# Reshaping a minibinder's interface with an ester cyclase

The target was an ester cyclase from Alphaproteobacteria.

Target sequence: MSKLEQALADLKAVVRLANDSVQRDGDFDLFERLYAENYIDHTPFGAFAPDREGTRQIYLTFRAAFTGWHAQIHDQIAEGDLVTTRKTYVGTHDGEFLGIAPTGCTIQFAVNDIMRVRDDRISDHWAVADALGLFRQLGVAAP

Starting binder: GLEEARKAVQKAKELAKNEEGADELYSTLIELAKAMGNPKMEKRLKRKQKKLRNPESEEEVAEGNHALKLAISFFQALIDALSQ

Here is the predicted structure of the unmutated complex.
């Protein structure tokens, strides 16, 4: 494997670790080490803050509301210091989510995101998510 | 419609920066819930507003303030999704 191929694989591994160990498994000690102190979320969910603390709160909110919360990663592409991930989030709505009472439904929705990785830390995030699909599955948006 | 909802969420965000404005913030979010046709959220917010006015514990006040922040995020996320 070339040095370039290994470097790009290392970037993908950081992002996969963030999805699997932080978001799925709830390792927020790792979150502290994996996300840069000056991290910026350029597309924050809802009204959460666009910084590292805001992203911690987003992850805690989803994990508290959805049993079995995880991302099924379909593709990752890396170039320069950027990793794009095509994924589907899955979980069962057994907890309160943003004031929405648990529905018991298993939901899934697509997300494409880009993370910048520098010095083995995530420094930036951009995402497009099928949030309308999520809210329709939760019964709070009309088709 | 949607433009009215955007203005209401922006007002809610401004009010959220001021702790003394929690009752007005609840009123703003209740009207937003009505306008968006969300009677479950409307009822929930009305109940929380009543508890804010007559709290039985500091835990109820903290719960009410937390509920406000989550409600703002719900409406912001929903409005963003509808605006695509």

Every structure and every shift in binding described here was predicted by computation, not measured.

## Helix 4 and its neighbours

The first candidate made the change S73A in binder helix 4, where the serine hydrogen-bonded to the backbone of target A47 and rested against F48. The predicted affinity conferred by S73A trailed far behind that of the starting design, which remained the incumbent, or best design so far. The binder adopted a different pose, with A73 against target F45. Alanine has no hydroxyl, so the lost hydrogen bond may have helped position the helix.

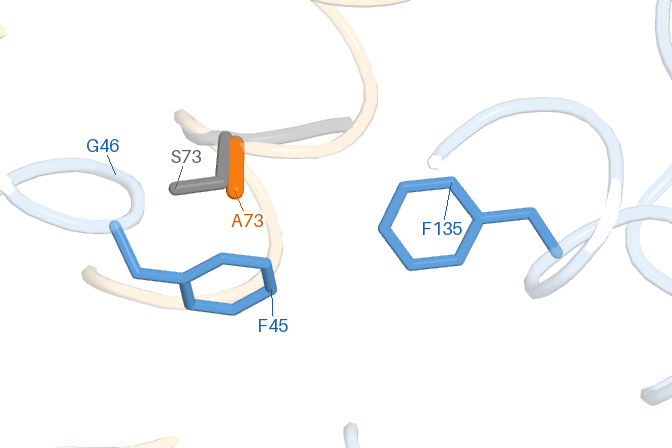
S73A near target F45, G46 and F135, with the old binder laid onto the new pose (old side chain gray, new orange, target residues blue). Throughout, dashed lines are the polar contacts of just the one model drawn; the description keeps to bonds found in a majority of the models.

R44Y+F74I altered helix 3, where R44 formed a salt bridge with target E96, and helix 4, where F74 nestled among target L98, I100, F135 and V140. For this pair, predicted binding worsened greatly, and the incumbent stayed. The binder could not be placed reliably. Isoleucine may have filled the hydrophobic patch less well than the aromatic ring, although this candidate could not separate the two changes.

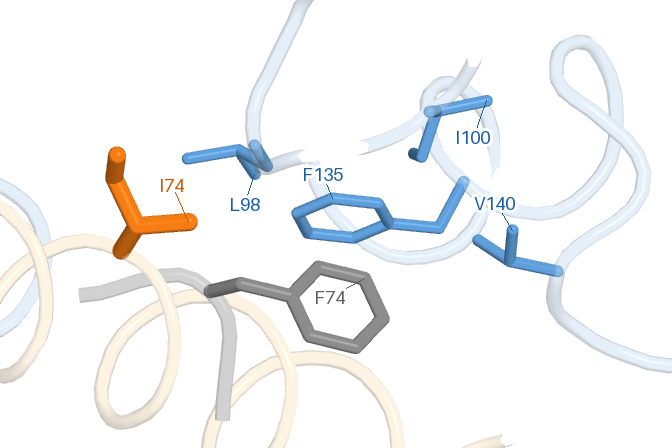
F74I with target L98, I100, F135 and V140.

L70M replaced a helix 4 leucine that touched target L98. This variant was expected to bind more tightly than the incumbent, and took its place. M70 kept L98 and also reached target F48, while binder L78 gained target V140. Methionine's longer, flexible chain probably suited the span between two target loops.

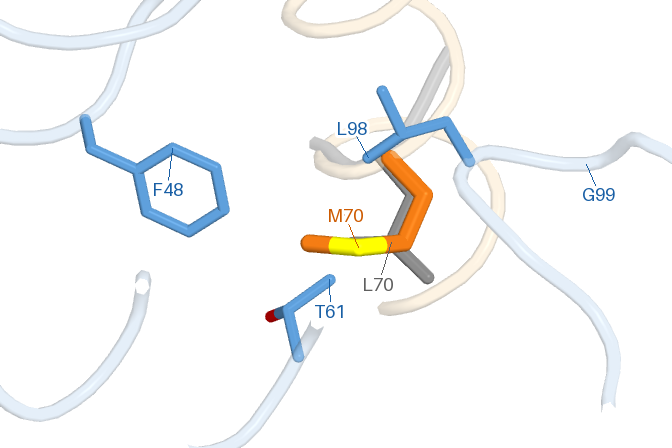
L70M with target F48, T61, L98 and G99.

L78F put an aromatic ring in helix 4 where leucine lay against target F135 and V140. The modelled interface was about as good as the incumbent's, and the change was not kept. F78 met the same two residues, so its extra bulk apparently added little.

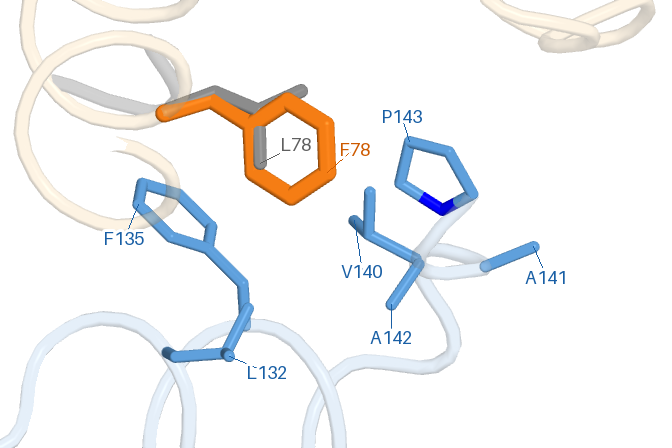
L78F with target L132, F135 and V140 through P143.

## The binder loop, helix 3 and the end of helix 4

N38Q lengthened a binder loop residue that only grazed target V140. Swapped into the incumbent, it boosted predicted binding and was carried forward. Q38 hydrogen-bonded to the backbone of target A141, suggesting that one extra methylene brought the amide within reach. Elsewhere, binder L82 gained target L132, while binder K13 and S73 lost their packing against target A47 and F48, respectively.

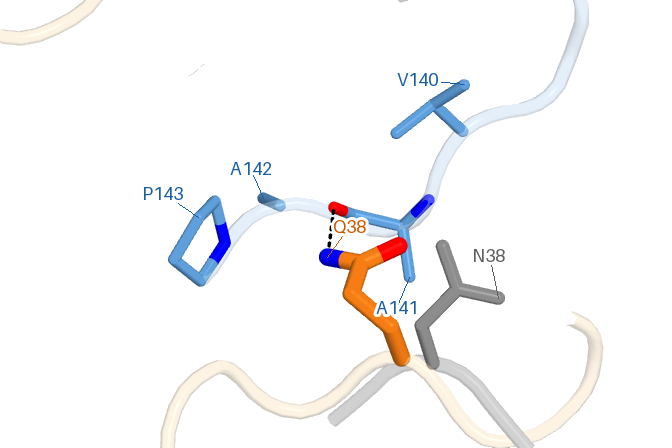
N38Q with target V140, A141, A142 and P143.

R44Y came next on its own. In this incumbent, the arginine formed its salt bridge with target E96, leaned on G99 and hydrogen-bonded to that glycine's backbone. As modelled, the change appeared to leave binding about the same, and was set aside. Y44 hydrogen-bonded to E96 and lay against both E96 and G99, and binder S73 regained target F48. These contacts plausibly offset the lost salt bridge, which made F74I the likelier cause of the earlier pair's decline.

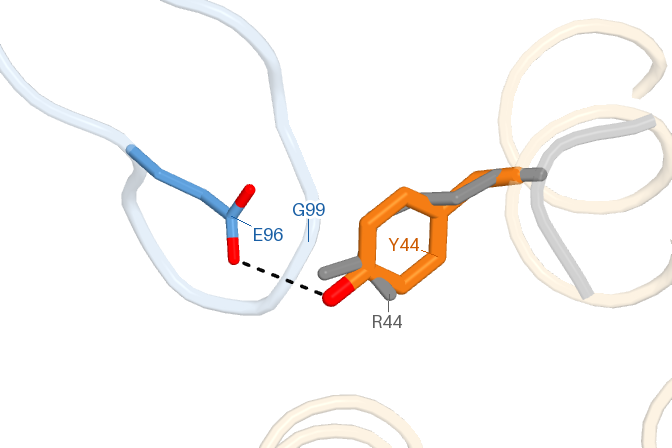
R44Y with target E96 and G99.

L78A+A81Q changed two helix 4 residues: L78, which touched target F135, and A81, which sat against target A131 and L132. The pair's computed affinity fell far below the incumbent's, and both changes were dropped. No dependable pose emerged. Removing hydrophobic bulk at 78 or crowding a polar side chain into 81 could each have been responsible.

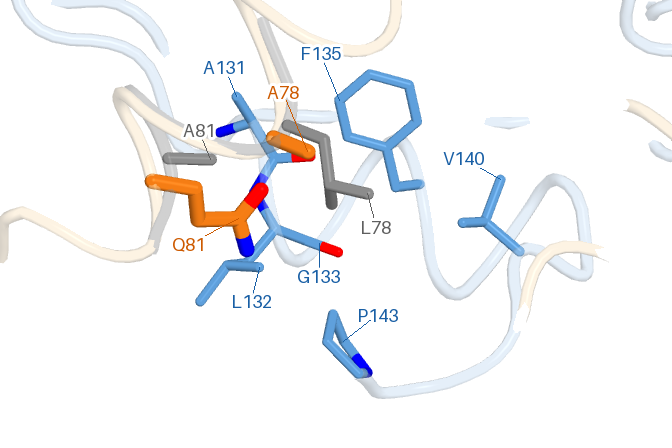
L78A+A81Q laid onto the earlier design's pose, near target A131, L132, F135 and V140.

M41Q+K43A lay in helix 3, where M41 touched target G99 and K43 had no lasting target contact. Here predicted binding held roughly level, and the incumbent stayed. Q41 hydrogen-bonded to the backbone of target L98, while A43 also lacked a steady partner. A polar contact seemed to have replaced a packing contact of similar worth.

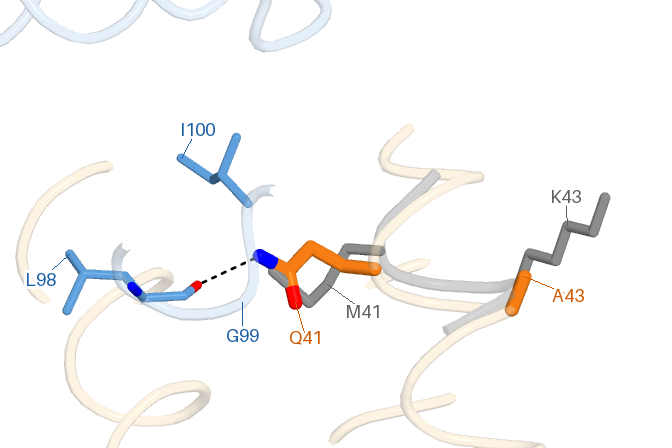
M41Q+K43A with target L98, G99 and I100.

## Polar contacts with the target's loops

S73L placed a hydrophobic side chain where the helix 4 serine hydrogen-bonded to the backbone of target A47. The variant was expected to bind more weakly than the incumbent and was discarded. L73 touched target A47, F48 and L98, but made no hydrogen bond, and binder M70 lost F48. As with alanine, nonpolar contact apparently could not make up for that bond.

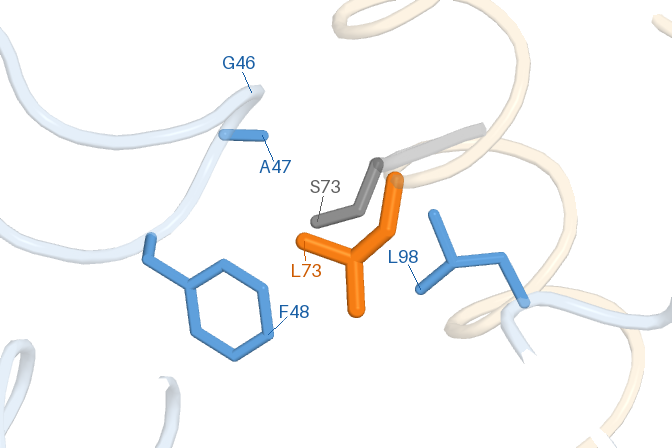
S73L with target G46, A47, F48 and L98.

Q38E exchanged the binder loop's amide, hydrogen-bonded to the backbone of target A141, for a carboxylate. The predicted interface was far poorer than the incumbent's, so glutamine stayed. E38 bonded to the backbone of target A142 instead, and binder L82 lost target L132 and P143. Glutamate is charged and, unlike glutamine, cannot donate a side-chain hydrogen bond, which may have favored a less snug arrangement of this target segment.

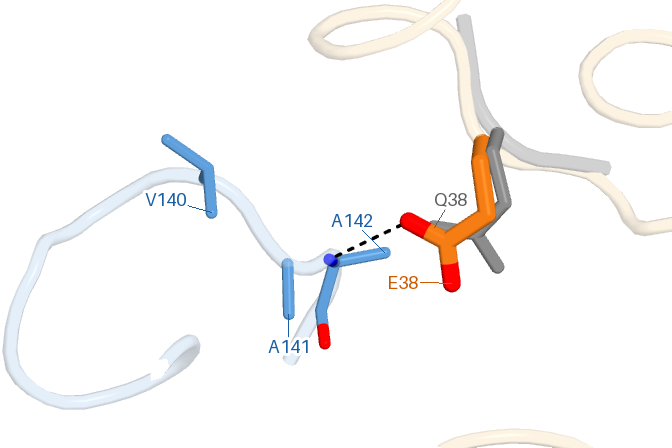
Q38E near target V140, A141 and A142, with the old binder laid onto the new pose.

L25A+R44Y combined a change in helix 2, where L25 had no steady target contact, with replacement of the arginine that engaged target E96 and G99. Introduced together, they strengthened predicted binding, and this candidate became the incumbent. Y44 again hydrogen-bonded to E96 and lay against E96 and G99, while A25 had no steady partner. Binder K13, M36 and S73 gained contacts with target A47, P143 and G46, respectively. Since R44Y alone had made little difference to the same incumbent, L25A probably mattered, by itself or with the tyrosine. A smaller side chain may have let the helices settle differently, though no direct contact explained its effect.

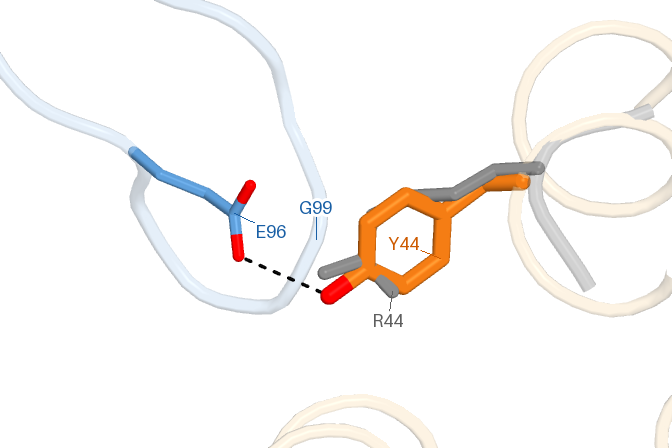
R44Y beside target E96 and G99.

## Around target A47 and F135

S73N offered an amide in place of the serine, which now touched target G46 and F48 and still bonded to the A47 backbone. In the model, binding appeared essentially unaffected, and serine was retained. N73 lay against target A47 and F48 and hydrogen-bonded to both backbones. Keeping a bond to this loop seemed to matter more than adding another.

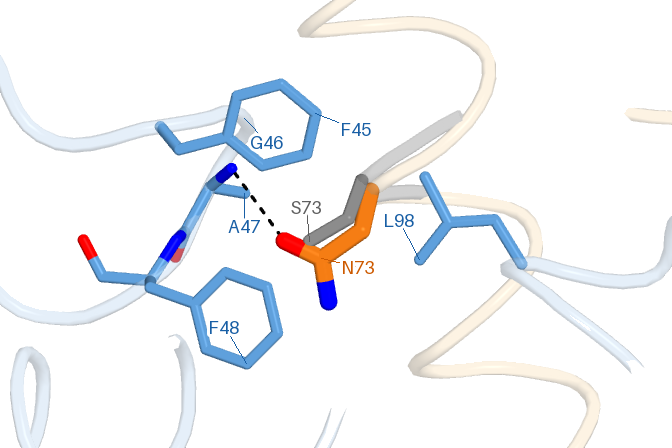
S73N with target F45, G46, A47, F48 and L98.

I72M changed a helix 4 residue that only brushed target A47. Its predicted affinity roughly equalled the incumbent's, and it was not adopted. M72 made the same glancing contact, suggesting that the position was too peripheral for this swap to count.

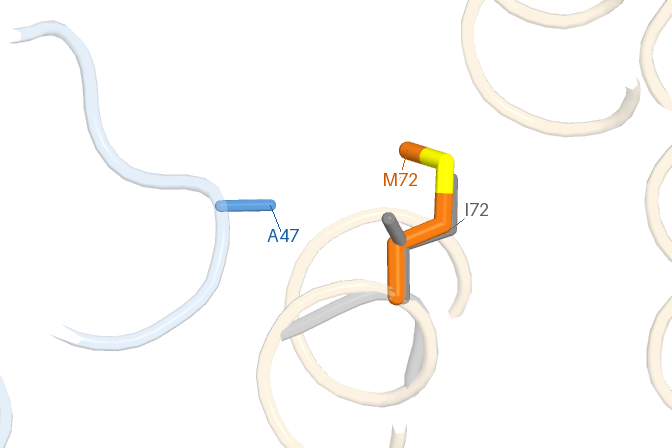
I72M with target A47.

L78F+A81L enlarged two helix 4 residues, L78 against target F135 and P143, and A81 against target A131 and L132. With this pair, computed binding worsened, and the incumbent stood. F78 added target V140 and L81 added F135, but binder M36 lost target P143 and binder L82 lost target L132. L78F alone had been tolerated in an earlier incumbent, so crowding from L81, or from the two together, was a plausible cause.

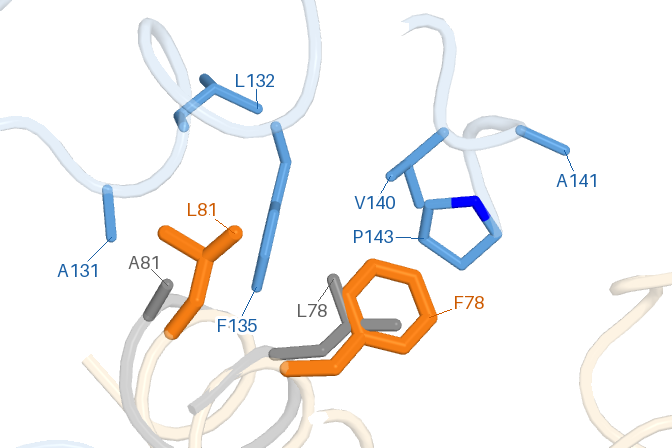
L78F+A81L with target A131, L132, F135, V140 and P143.

K13M removed the charge from a helix 1 residue resting on target A47. The variant was expected to bind about as tightly as the incumbent, so lysine stayed. M13 also rested on A47, a contact that a hydrocarbon stretch of either side chain could presumably supply.

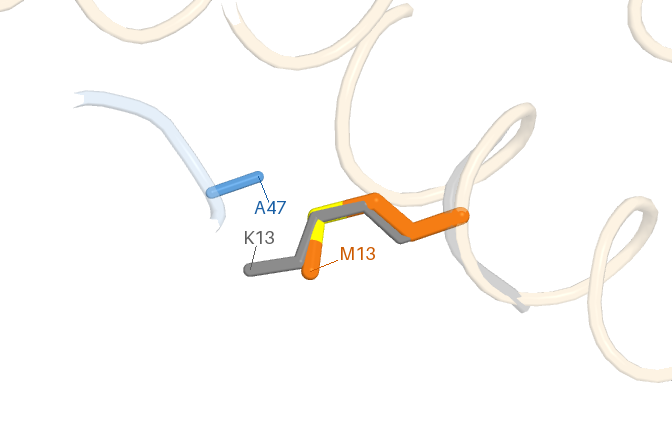
K13M with target A47.

## Around target L98 and F48

Q38W+F74N replaced the loop glutamine bonded to the backbone of target A141 and the helix 4 phenylalanine among target L98, I100, F135 and V140. The modelled interface was far worse than the incumbent's, and neither change was kept. W38 lay against I100 and V140, while N74 touched only L98 and bonded to its backbone. Binder K13, M36 and S73 lost their packing on target A47, P143 and G46, respectively. A small polar residue probably suited the hydrophobic patch poorly, but losing the A141 bond could also have contributed.

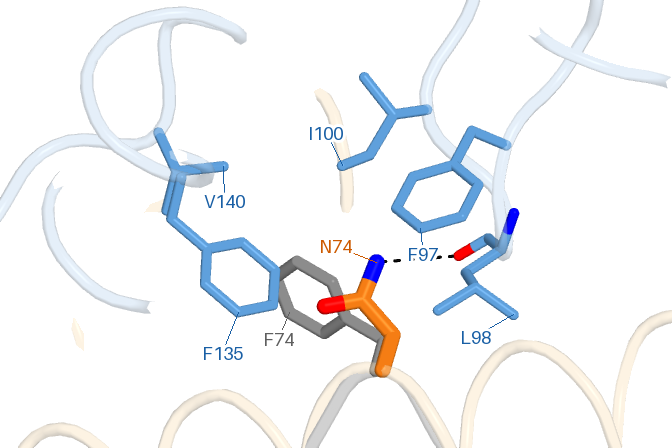
F74N with target F97, L98, I100, F135 and V140.

M41D+M70N made two binder methionines polar: M41 in helix 3, against target G99, and M70 in helix 4, against target F48 and L98. Placed in the incumbent, the pair impaired predicted binding and was dropped. D41 had no steady contact, and N70 kept only L98. Binder Y44 lost its packing on target E96, although binder L78 gained target V140. Shorter polar side chains likely covered these loops less well, but neither change was tested alone.

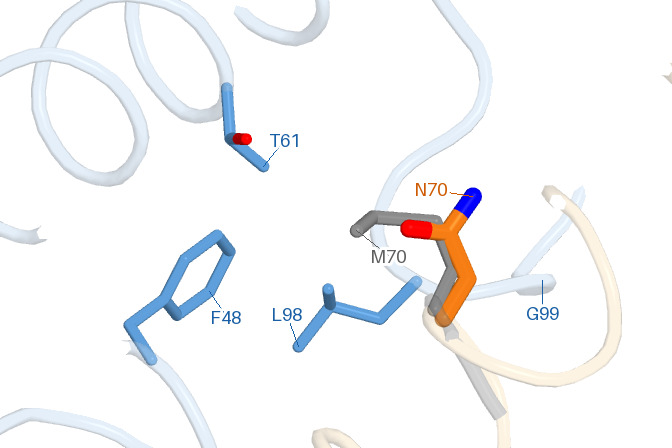
M70N with target F48, T61, L98 and G99.

S73H set an imidazole ring where the serine touched target G46 and F48 and bonded to the A47 backbone. Modelled binding appeared little altered, and the incumbent remained. H73 lay against target A47 and F48 and hydrogen-bonded to both backbones, while binder M70 lost F48. S73L had cost M70 that same contact, so histidine's hydrogen bonds probably explained why it was better tolerated.

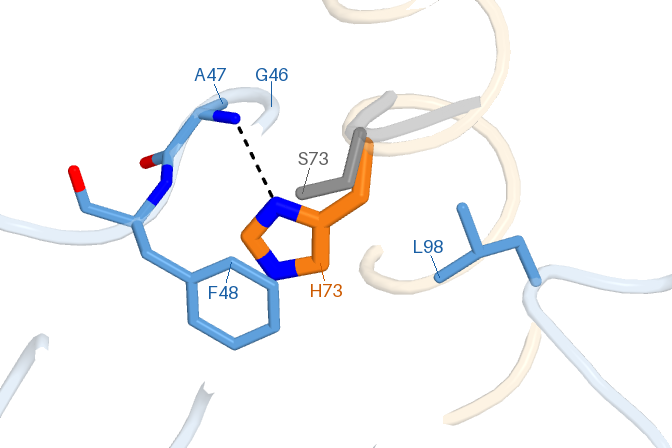
S73H with target G46, A47, F48 and L98.

## What the target wants from a binder

The best design overall carried L25A+N38Q+R44Y+L70M. It was predicted to bind far better than the starting binder, with a confidently modelled interface.

Final binder: GLEEARKAVQKAKELAKNEEGADEAYSTLIELAKAMGQPKMEKYLKRKQKKLRNPESEEEVAEGNHALKMAISFFQALIDALSQ

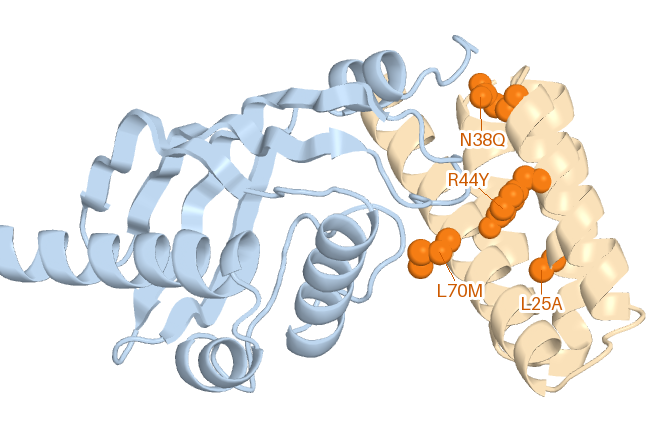
The whole final complex, with the target pale blue, the binder pale orange and side chains that differ from the start as orange spheres.

The predictions favored an interface carried by a largely hydrophobic face of binder helix 4. Methionine at 70 spanned target F48 and L98, and phenylalanine at 74 met target L98, I100, F135 and V140. Binder A77, L78, A81 and L82 continued that face across target F45, F135, A131, L132 and P143.

Around this core, they favored side chains that hydrogen-bonded to the target's loops. Serine, asparagine or histidine at binder position 73 engaged the backbone of target A47, and glutamine at 38 reached that of target A141. Either arginine or tyrosine at 44 suited target E96, with tyrosine coming out ahead when accompanied by alanine at 25. Binder positions 13, 43 and 72 tolerated the changes tried, as did 41 when given glutamine.

The clearest things to avoid, as modelled, were a nonpolar residue at 73 and glutamate at 38. Paired changes also argued, less directly, against giving up the ring at 74, enlarging 81, trimming 78, or placing short polar residues at 41 and 70.